Designing a nanobody against a Chaetomiaceae protein

The binder covers a largely helical surface of the target, Fffdb596-a682-419e-947d-cf7e28dbb15f, where aromatic and aliphatic side chains lie beside charged ones and a short loop. All structures and outcomes here come from computer prediction, with nothing measured in an assay.

Target sequence: MSRRNVLDFADQFVPFVPVAVQAHHLVNHLLQSGCDWGRLYGEALRGWFLANHGSDEERWFDAIISELKWRG

Starting nanobody: DVQLVESGGGVVQPGGSLRLSCVASGYTARPYGQGWYRQAPGKEREKVAHIEGRGYILYADSAKGRFTISRDESKNTVYLQMNSLRPEDTAAYYCRAKDPGQPRWYWGQGTLVTVSS

Backbone model:
């Protein structure tokens, strides 16, 4: 089964909402839904690493990572 | 204040090896993540390798199988062992750390690696 990263910027972006707010709500939702913290962190870190340095995608994953680190 | 100092760069022949070191000081707490970036002349800075707590380690495709990132906690030092070096690895190599509790990332001054015959 082929699935996109649940944290994929293109699949999760909500216009007119600051990235940090979006990251907070998404992380909250996923953890409350039973997603494993370690799996989410690993996926976010991979997304961050693969994104071009300085890109919007990098900032998105950085926001997700920051939110997960705060909780963890 | 966090200060990062890279060392270990130099000139080597293709197929050679170098070990880069990044010594960190000024932390009040261990940095969350540390990594190596590189920038060749006229190119964008790119991620090479990254290491985090809890055992997360990542490599760029160009580095996999040839480079190894590691950390010595007792010396507060991050290493990049570079084997099977190629001319396209020629670049300034920078280490980077994120200060816990701050959004800012810290950069070292860089160390130059030249791979040429």

Numbering is sequential along each chain. Residues are the binder's unless marked as the target's. Each round is built on and compared with the current lead, initially the starting nanobody.

Round 1. What does Y32F+R54E+Y56K+L58Y do? Tyr32 touches target Lys69 and Arg54 target Trp37. Tyr56 lies against target Tyr41, Gly42 and Leu45, and Leu58 against target Leu45, Arg46 and Phe49.

Result: It is predicted to diminish binding sharply. No reliable complex emerges, so the cause cannot be traced.

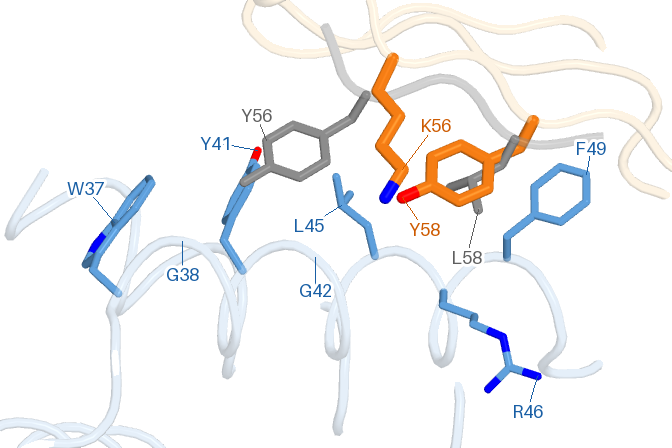
L58Y and Y56K near target Tyr41, Leu45 and Phe49, with old side chains gray, new ones orange and target residues blue. In every panel, a dashed line is a polar contact in that particular model; some don't hold up in repeat predictions, and the text doesn't count them.

Round 2. How does Y32E+E52Y+R54N+L58P fare? Besides revisiting three positions, it replaces Glu52, which hydrogen-bonds to target Tyr41.

Result: Predicted binding is greatly diminished. Tyr52 meets target Leu45 and Trp48 but loses the hydrogen bond, while Pro58 keeps only target Phe49. Both losses may contribute.

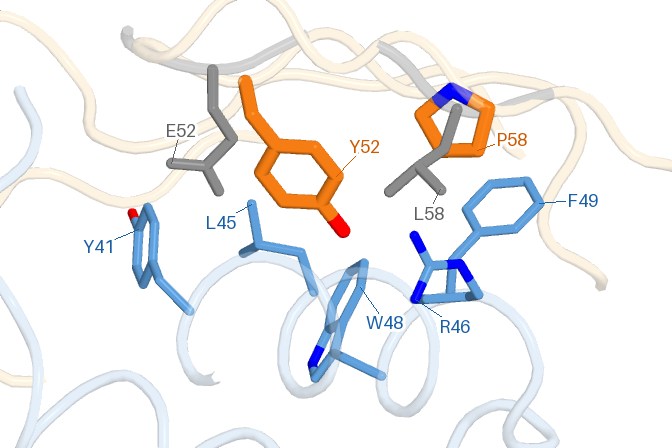
E52Y and L58P beside target Tyr41, Leu45 and Phe49.

Round 3. What about Y56P+G101R? Tyr56 both packs and hydrogen-bonds to the backbone of target Gly38; Gly101 has no stable partner.

Result: The pair is predicted to diminish binding. Pro56 reaches only target Leu45, and Arg101 finds nothing, so the lost contacts may go uncompensated.

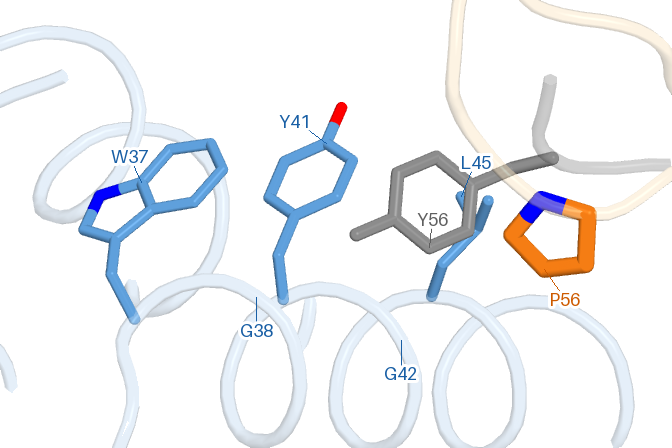
Y56P beside target Gly38, Tyr41 and Leu45.

Round 4. What follows from R54L+Y56G+L58I+R96M? Three CDR2 packing residues change, along with Arg96, which grazes target Trp48, His53 and Glu58.

Result: Binding is predicted to diminish steeply. With no dependable pose, no single substitution can be blamed.

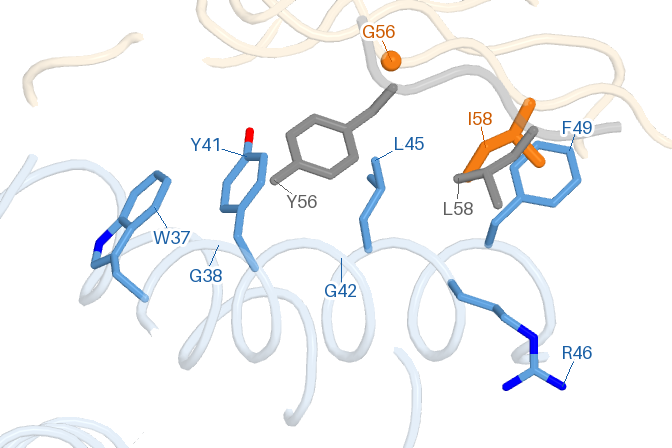
L58I and Y56G near target Tyr41, Leu45 and Phe49.

Round 5. What does Y32L+R54W+Y56R+Y59R do? The first three positions touch target Lys69, Trp37 and the patch around Tyr41, respectively; Tyr59 brushes target Phe49.

Result: Predicted binding is essentially unchanged. Leu32 and Trp54 lack steady contacts and Arg56 keeps only target Leu45, suggesting that the original side chains are not indispensable.

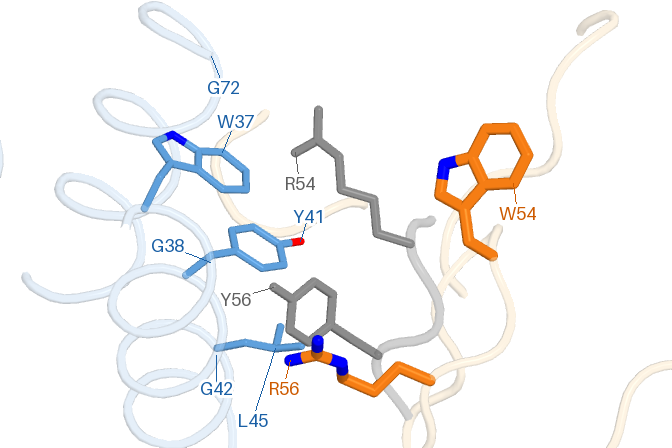
Y56R and R54W near target Trp37, Tyr41 and Leu45.

Round 6. How does Y32R+Y56R compare? It replaces the tyrosines resting on target Lys69 and Tyr41.

Result: It is predicted to diminish binding severely, leaving no credible pose. Arg56 was tolerated in round 5, so Arg32 may be repelled by target Lys69, although the other substitutions also differ.

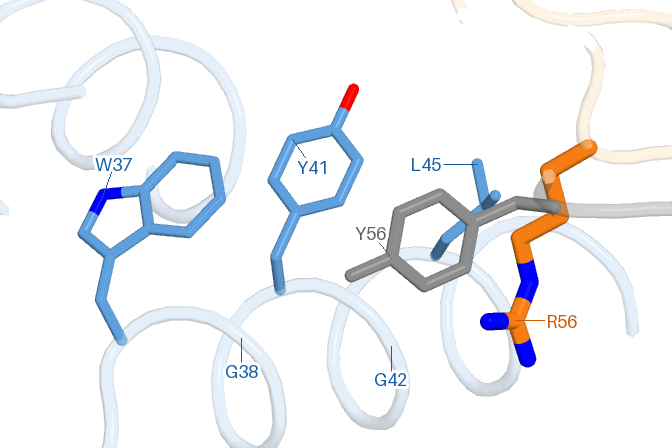
Y56R near target Tyr41, Gly42 and Leu45.

Round 7. What happens with Y32R+H50R+Y56N+L58I? The newly varied residue, His50, sits against target Trp48 and Phe49.

Result: Again, predicted binding is much diminished and the pose is uncertain. Arginine may fit that aromatic patch poorly, but the other substitutions could equally be responsible.

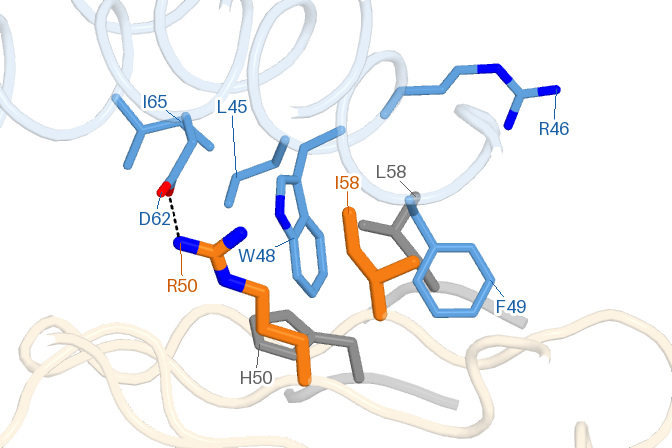
H50R and L58I near target Leu45, Trp48 and Phe49.

Round 8. What does E52D+P100F+G101R+Q102L do? Glu52 touches target Tyr41 and Leu45, while the three CDR3 residues make no lasting contact.

Result: This set is predicted to boost binding and becomes the current lead. Asp52 keeps the hydrogen bond to target Tyr41 and also packs against it. Phe100 meets target Lys69 and Trp70, with a backbone hydrogen bond to the lysine; Arg101 and Leu102 stay free. The added packing plausibly helps, though no substitution is isolated.

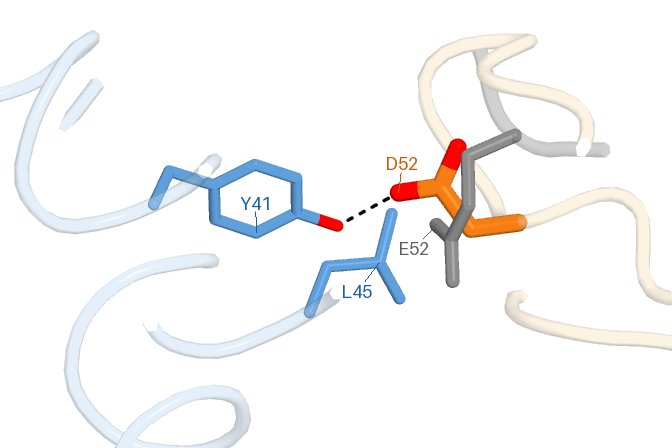
E52D beside target Tyr41 and Leu45.

Round 9. What about D52I+Y56F? Both old residues touch target Tyr41 and Leu45, and Asp52 hydrogen-bonds to the tyrosine.

Result: A large drop in binding is predicted, with no trustworthy pose. Isoleucine's side chain cannot hydrogen-bond, which is one likely cause.

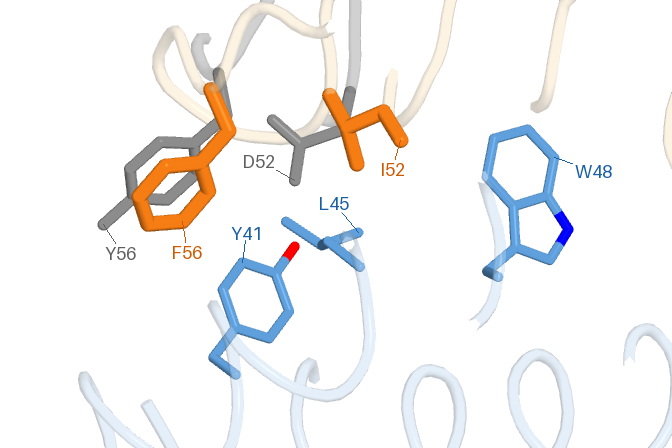
D52I and Y56F near target Tyr41, Leu45 and Trp48.

Round 10. How does Y32H+H50S+L58A+F100M fare? Tyr32 now hydrogen-bonds to target Tyr41, His50 and Leu58 share target Phe49, and Phe100 touches target Lys69 and Trp70.

Result: It is predicted to diminish binding heavily, and no convincing complex forms. Shrinking residues 50 and 58 may leave the hydrophobic patch uncovered.

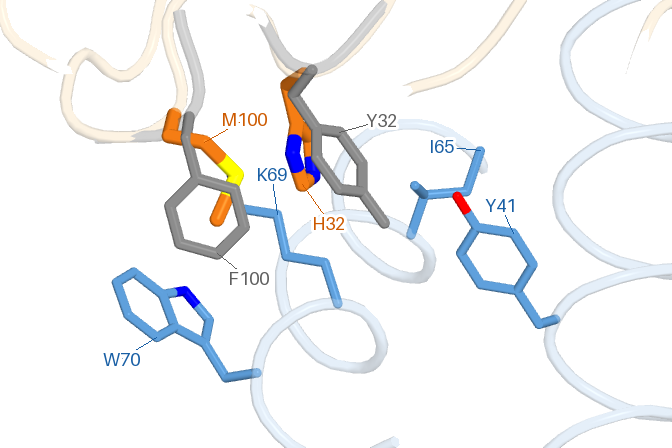
Y32H and F100M, overlaid on the earlier pose, near target Tyr41, Lys69 and Trp70.

Round 11. What does L58D+Y59F do? Leu58 covers target Leu45 and Phe49, and Tyr59 only skims the latter.

Result: Predicted binding diminishes drastically, without a reliable pose. Burying a carboxylate against nonpolar side chains is costly, making Asp58 the likelier cause.

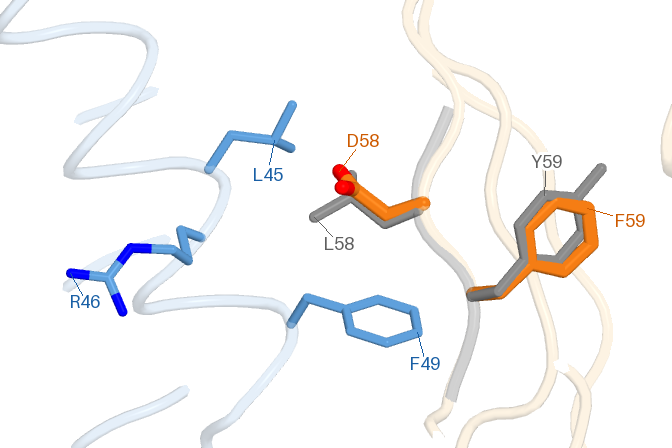
L58D and Y59F, overlaid on the earlier pose, near target Leu45, Arg46 and Phe49.

Round 12. What follows from R54P+R96K+D99N+F100Y? Arg54 now touches target Trp37, Tyr41 and the Lys69 backbone, and Arg96 pairs with target Glu58. Asp99 grazes target Lys69, which Phe100 also contacts.

Result: These are predicted to diminish binding greatly. Pro54 keeps only target Tyr41, Tyr100 loses target Trp70, and the Glu58 pairing and several hydrogen bonds vanish. The losses probably add up.

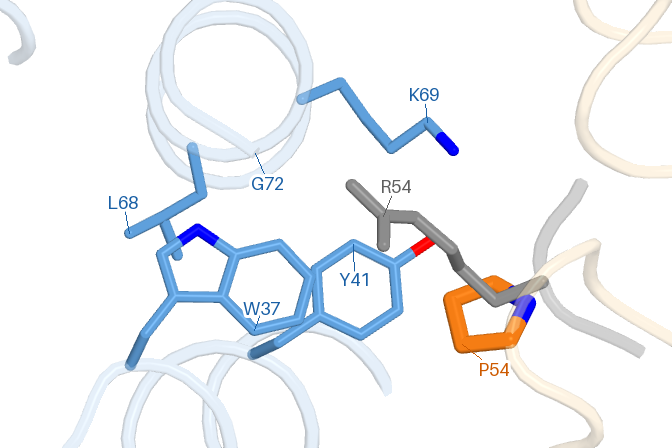
R54P near target Trp37, Tyr41 and Lys69.

Round 13. How does Y59V+F100W compare? Tyr59 is at the edge of target Phe49, and Phe100 rests on target Lys69 and Trp70.

Result: Predicted binding holds about level, and the current lead stays. Trp100 retains target Trp70 and the backbone hydrogen bond, so another large aromatic seems acceptable.

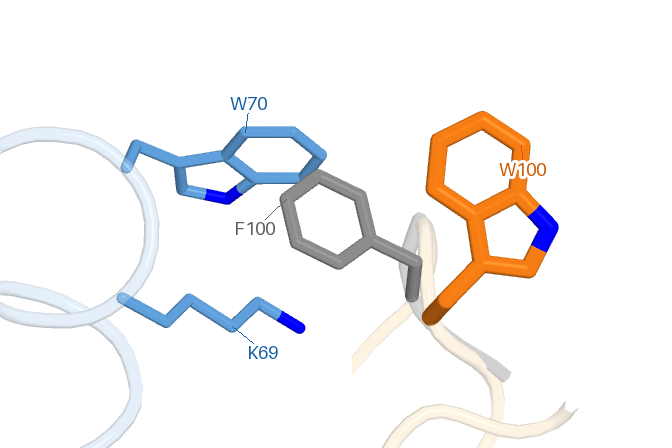
F100W beside target Lys69 and Trp70.

Round 14. What does R54L+W105S do? Arg54 lies on target Trp37 and Tyr41; Trp105 touches target Trp48 and hydrogen-bonds to target Asp62.

Result: A boost in binding is predicted, and this becomes the current lead. Leu54 keeps both aromatic partners, Ser105 leaves the interface, and Phe100 gains target Leu45 and Trp48. Removing the bulky tryptophan may make room for Phe100, apparently outweighing contacts lost by Tyr32 and Arg96.

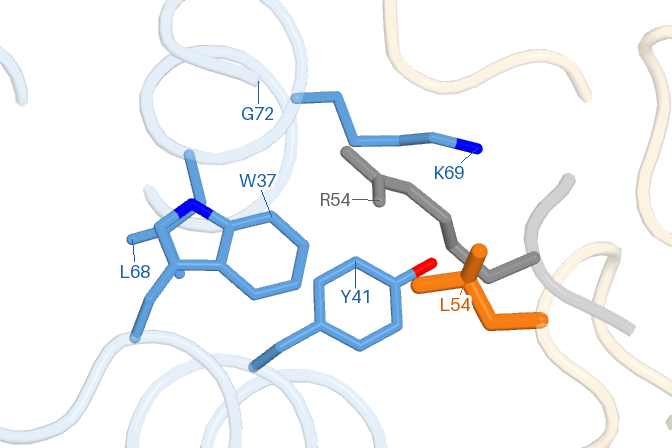
R54L near target Trp37, Tyr41 and Lys69.

Round 15. What about Y59R+R101Y? Tyr59 remains peripheral to target Phe49, while Arg101 now lies against target Lys69 and Trp70.

Result: The change is predicted to diminish binding. Tyr101 keeps only target Trp70, and Phe100 loses target Leu45, Trp48 and Asp62. Since Arg59 was tolerated in round 5, a CDR3 shift caused by Tyr101 seems likelier.

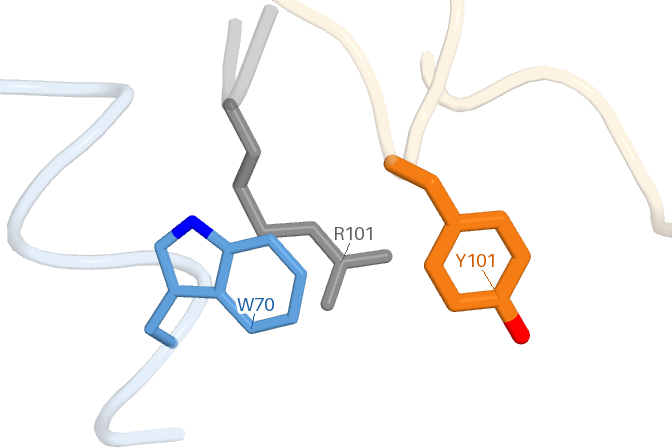
R101Y beside target Trp70, with the old binder overlaid on the new pose.

Round 16. How does G53D+Y56P fare? Gly53 has no steady contact, and Tyr56 covers target Tyr41, Gly42 and Leu45.

Result: The pair is predicted to boost binding and is carried forward. Asp53 forms a salt bridge with target Lys69, while Pro56 touches only target Leu45. Pro56 accompanied a loss in round 3, so the salt bridge is the more plausible benefit, though the background differs.

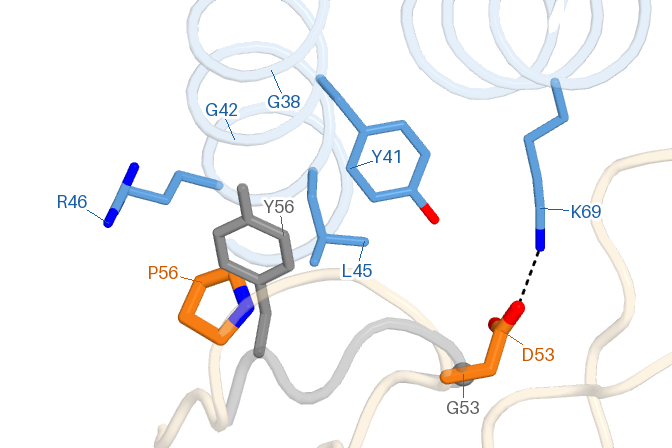
Y56P and G53D near target Tyr41, Leu45 and Lys69.

Round 17. What does P31L+R104V do? Pro31 makes slight contact with target Lys69, and Arg104 has no stable partner.

Result: Predicted binding is sharply diminished. Neither new residue holds a contact, yet Phe100 again loses target Leu45, Trp48 and Asp62. Direct contacts do not explain this; altered loop shape might.

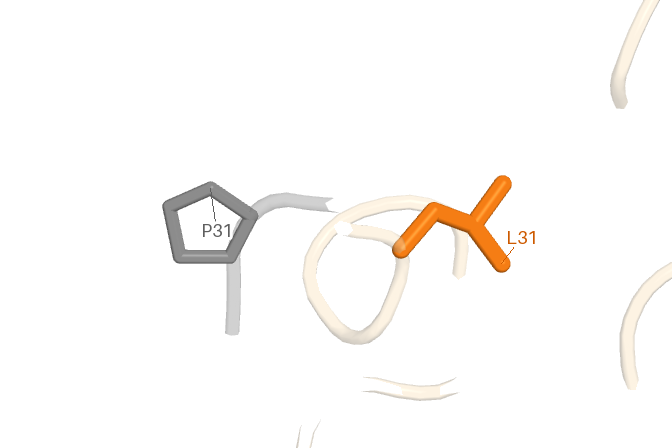
P31L, with the old binder overlaid on the new pose and no target residue close enough to draw.

The best design comes from round 16. It carries E52D+G53D+R54L+Y56P+P100F+G101R+Q102L+W105S and is predicted, with a confidently modelled interface, to bind far better than the starting nanobody.

Final nanobody: DVQLVESGGGVVQPGGSLRLSCVASGYTARPYGQGWYRQAPGKEREKVAHIDDLGPILYADSAKGRFTISRDESKNTVYLQMNSLRPEDTAAYYCRAKDFRLPRSYWGQGTLVTVSS

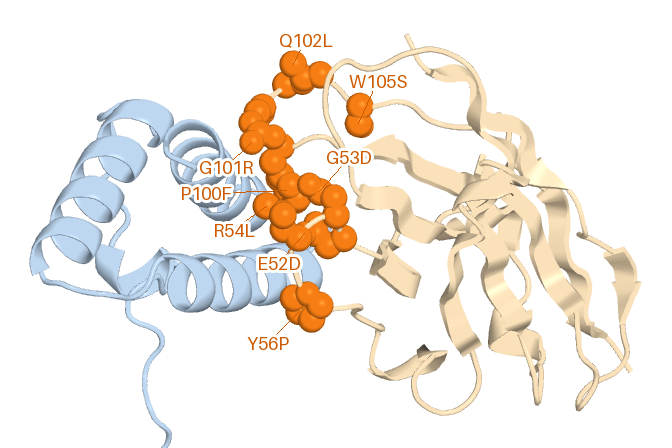
The final complex, with the target pale blue, the binder pale orange and substituted side chains as orange spheres.

The predictions favor covering target Leu45, Trp48 and Phe49 with His50, Leu58 and an aromatic at position 100, helped perhaps by a small residue at 105. They favor a hydrogen-bond acceptor at 52 for target Tyr41, an acid at 53 for target Lys69, and Arg101 against target Trp70. Lys47 and Lys98, never varied, pair with target Glu58 and Asp62, while Tyr37, Arg45 and Trp107 surround target His53. Positions 54, 56 and 59 appear more permissive.

The predictions argue against replacing His50 or Leu58, losing the acid at 52, placing arginine at 32, or making loop changes that pull Phe100 off the hydrophobic patch. Because substitutions always came in groups, each of these preferences remains an inference.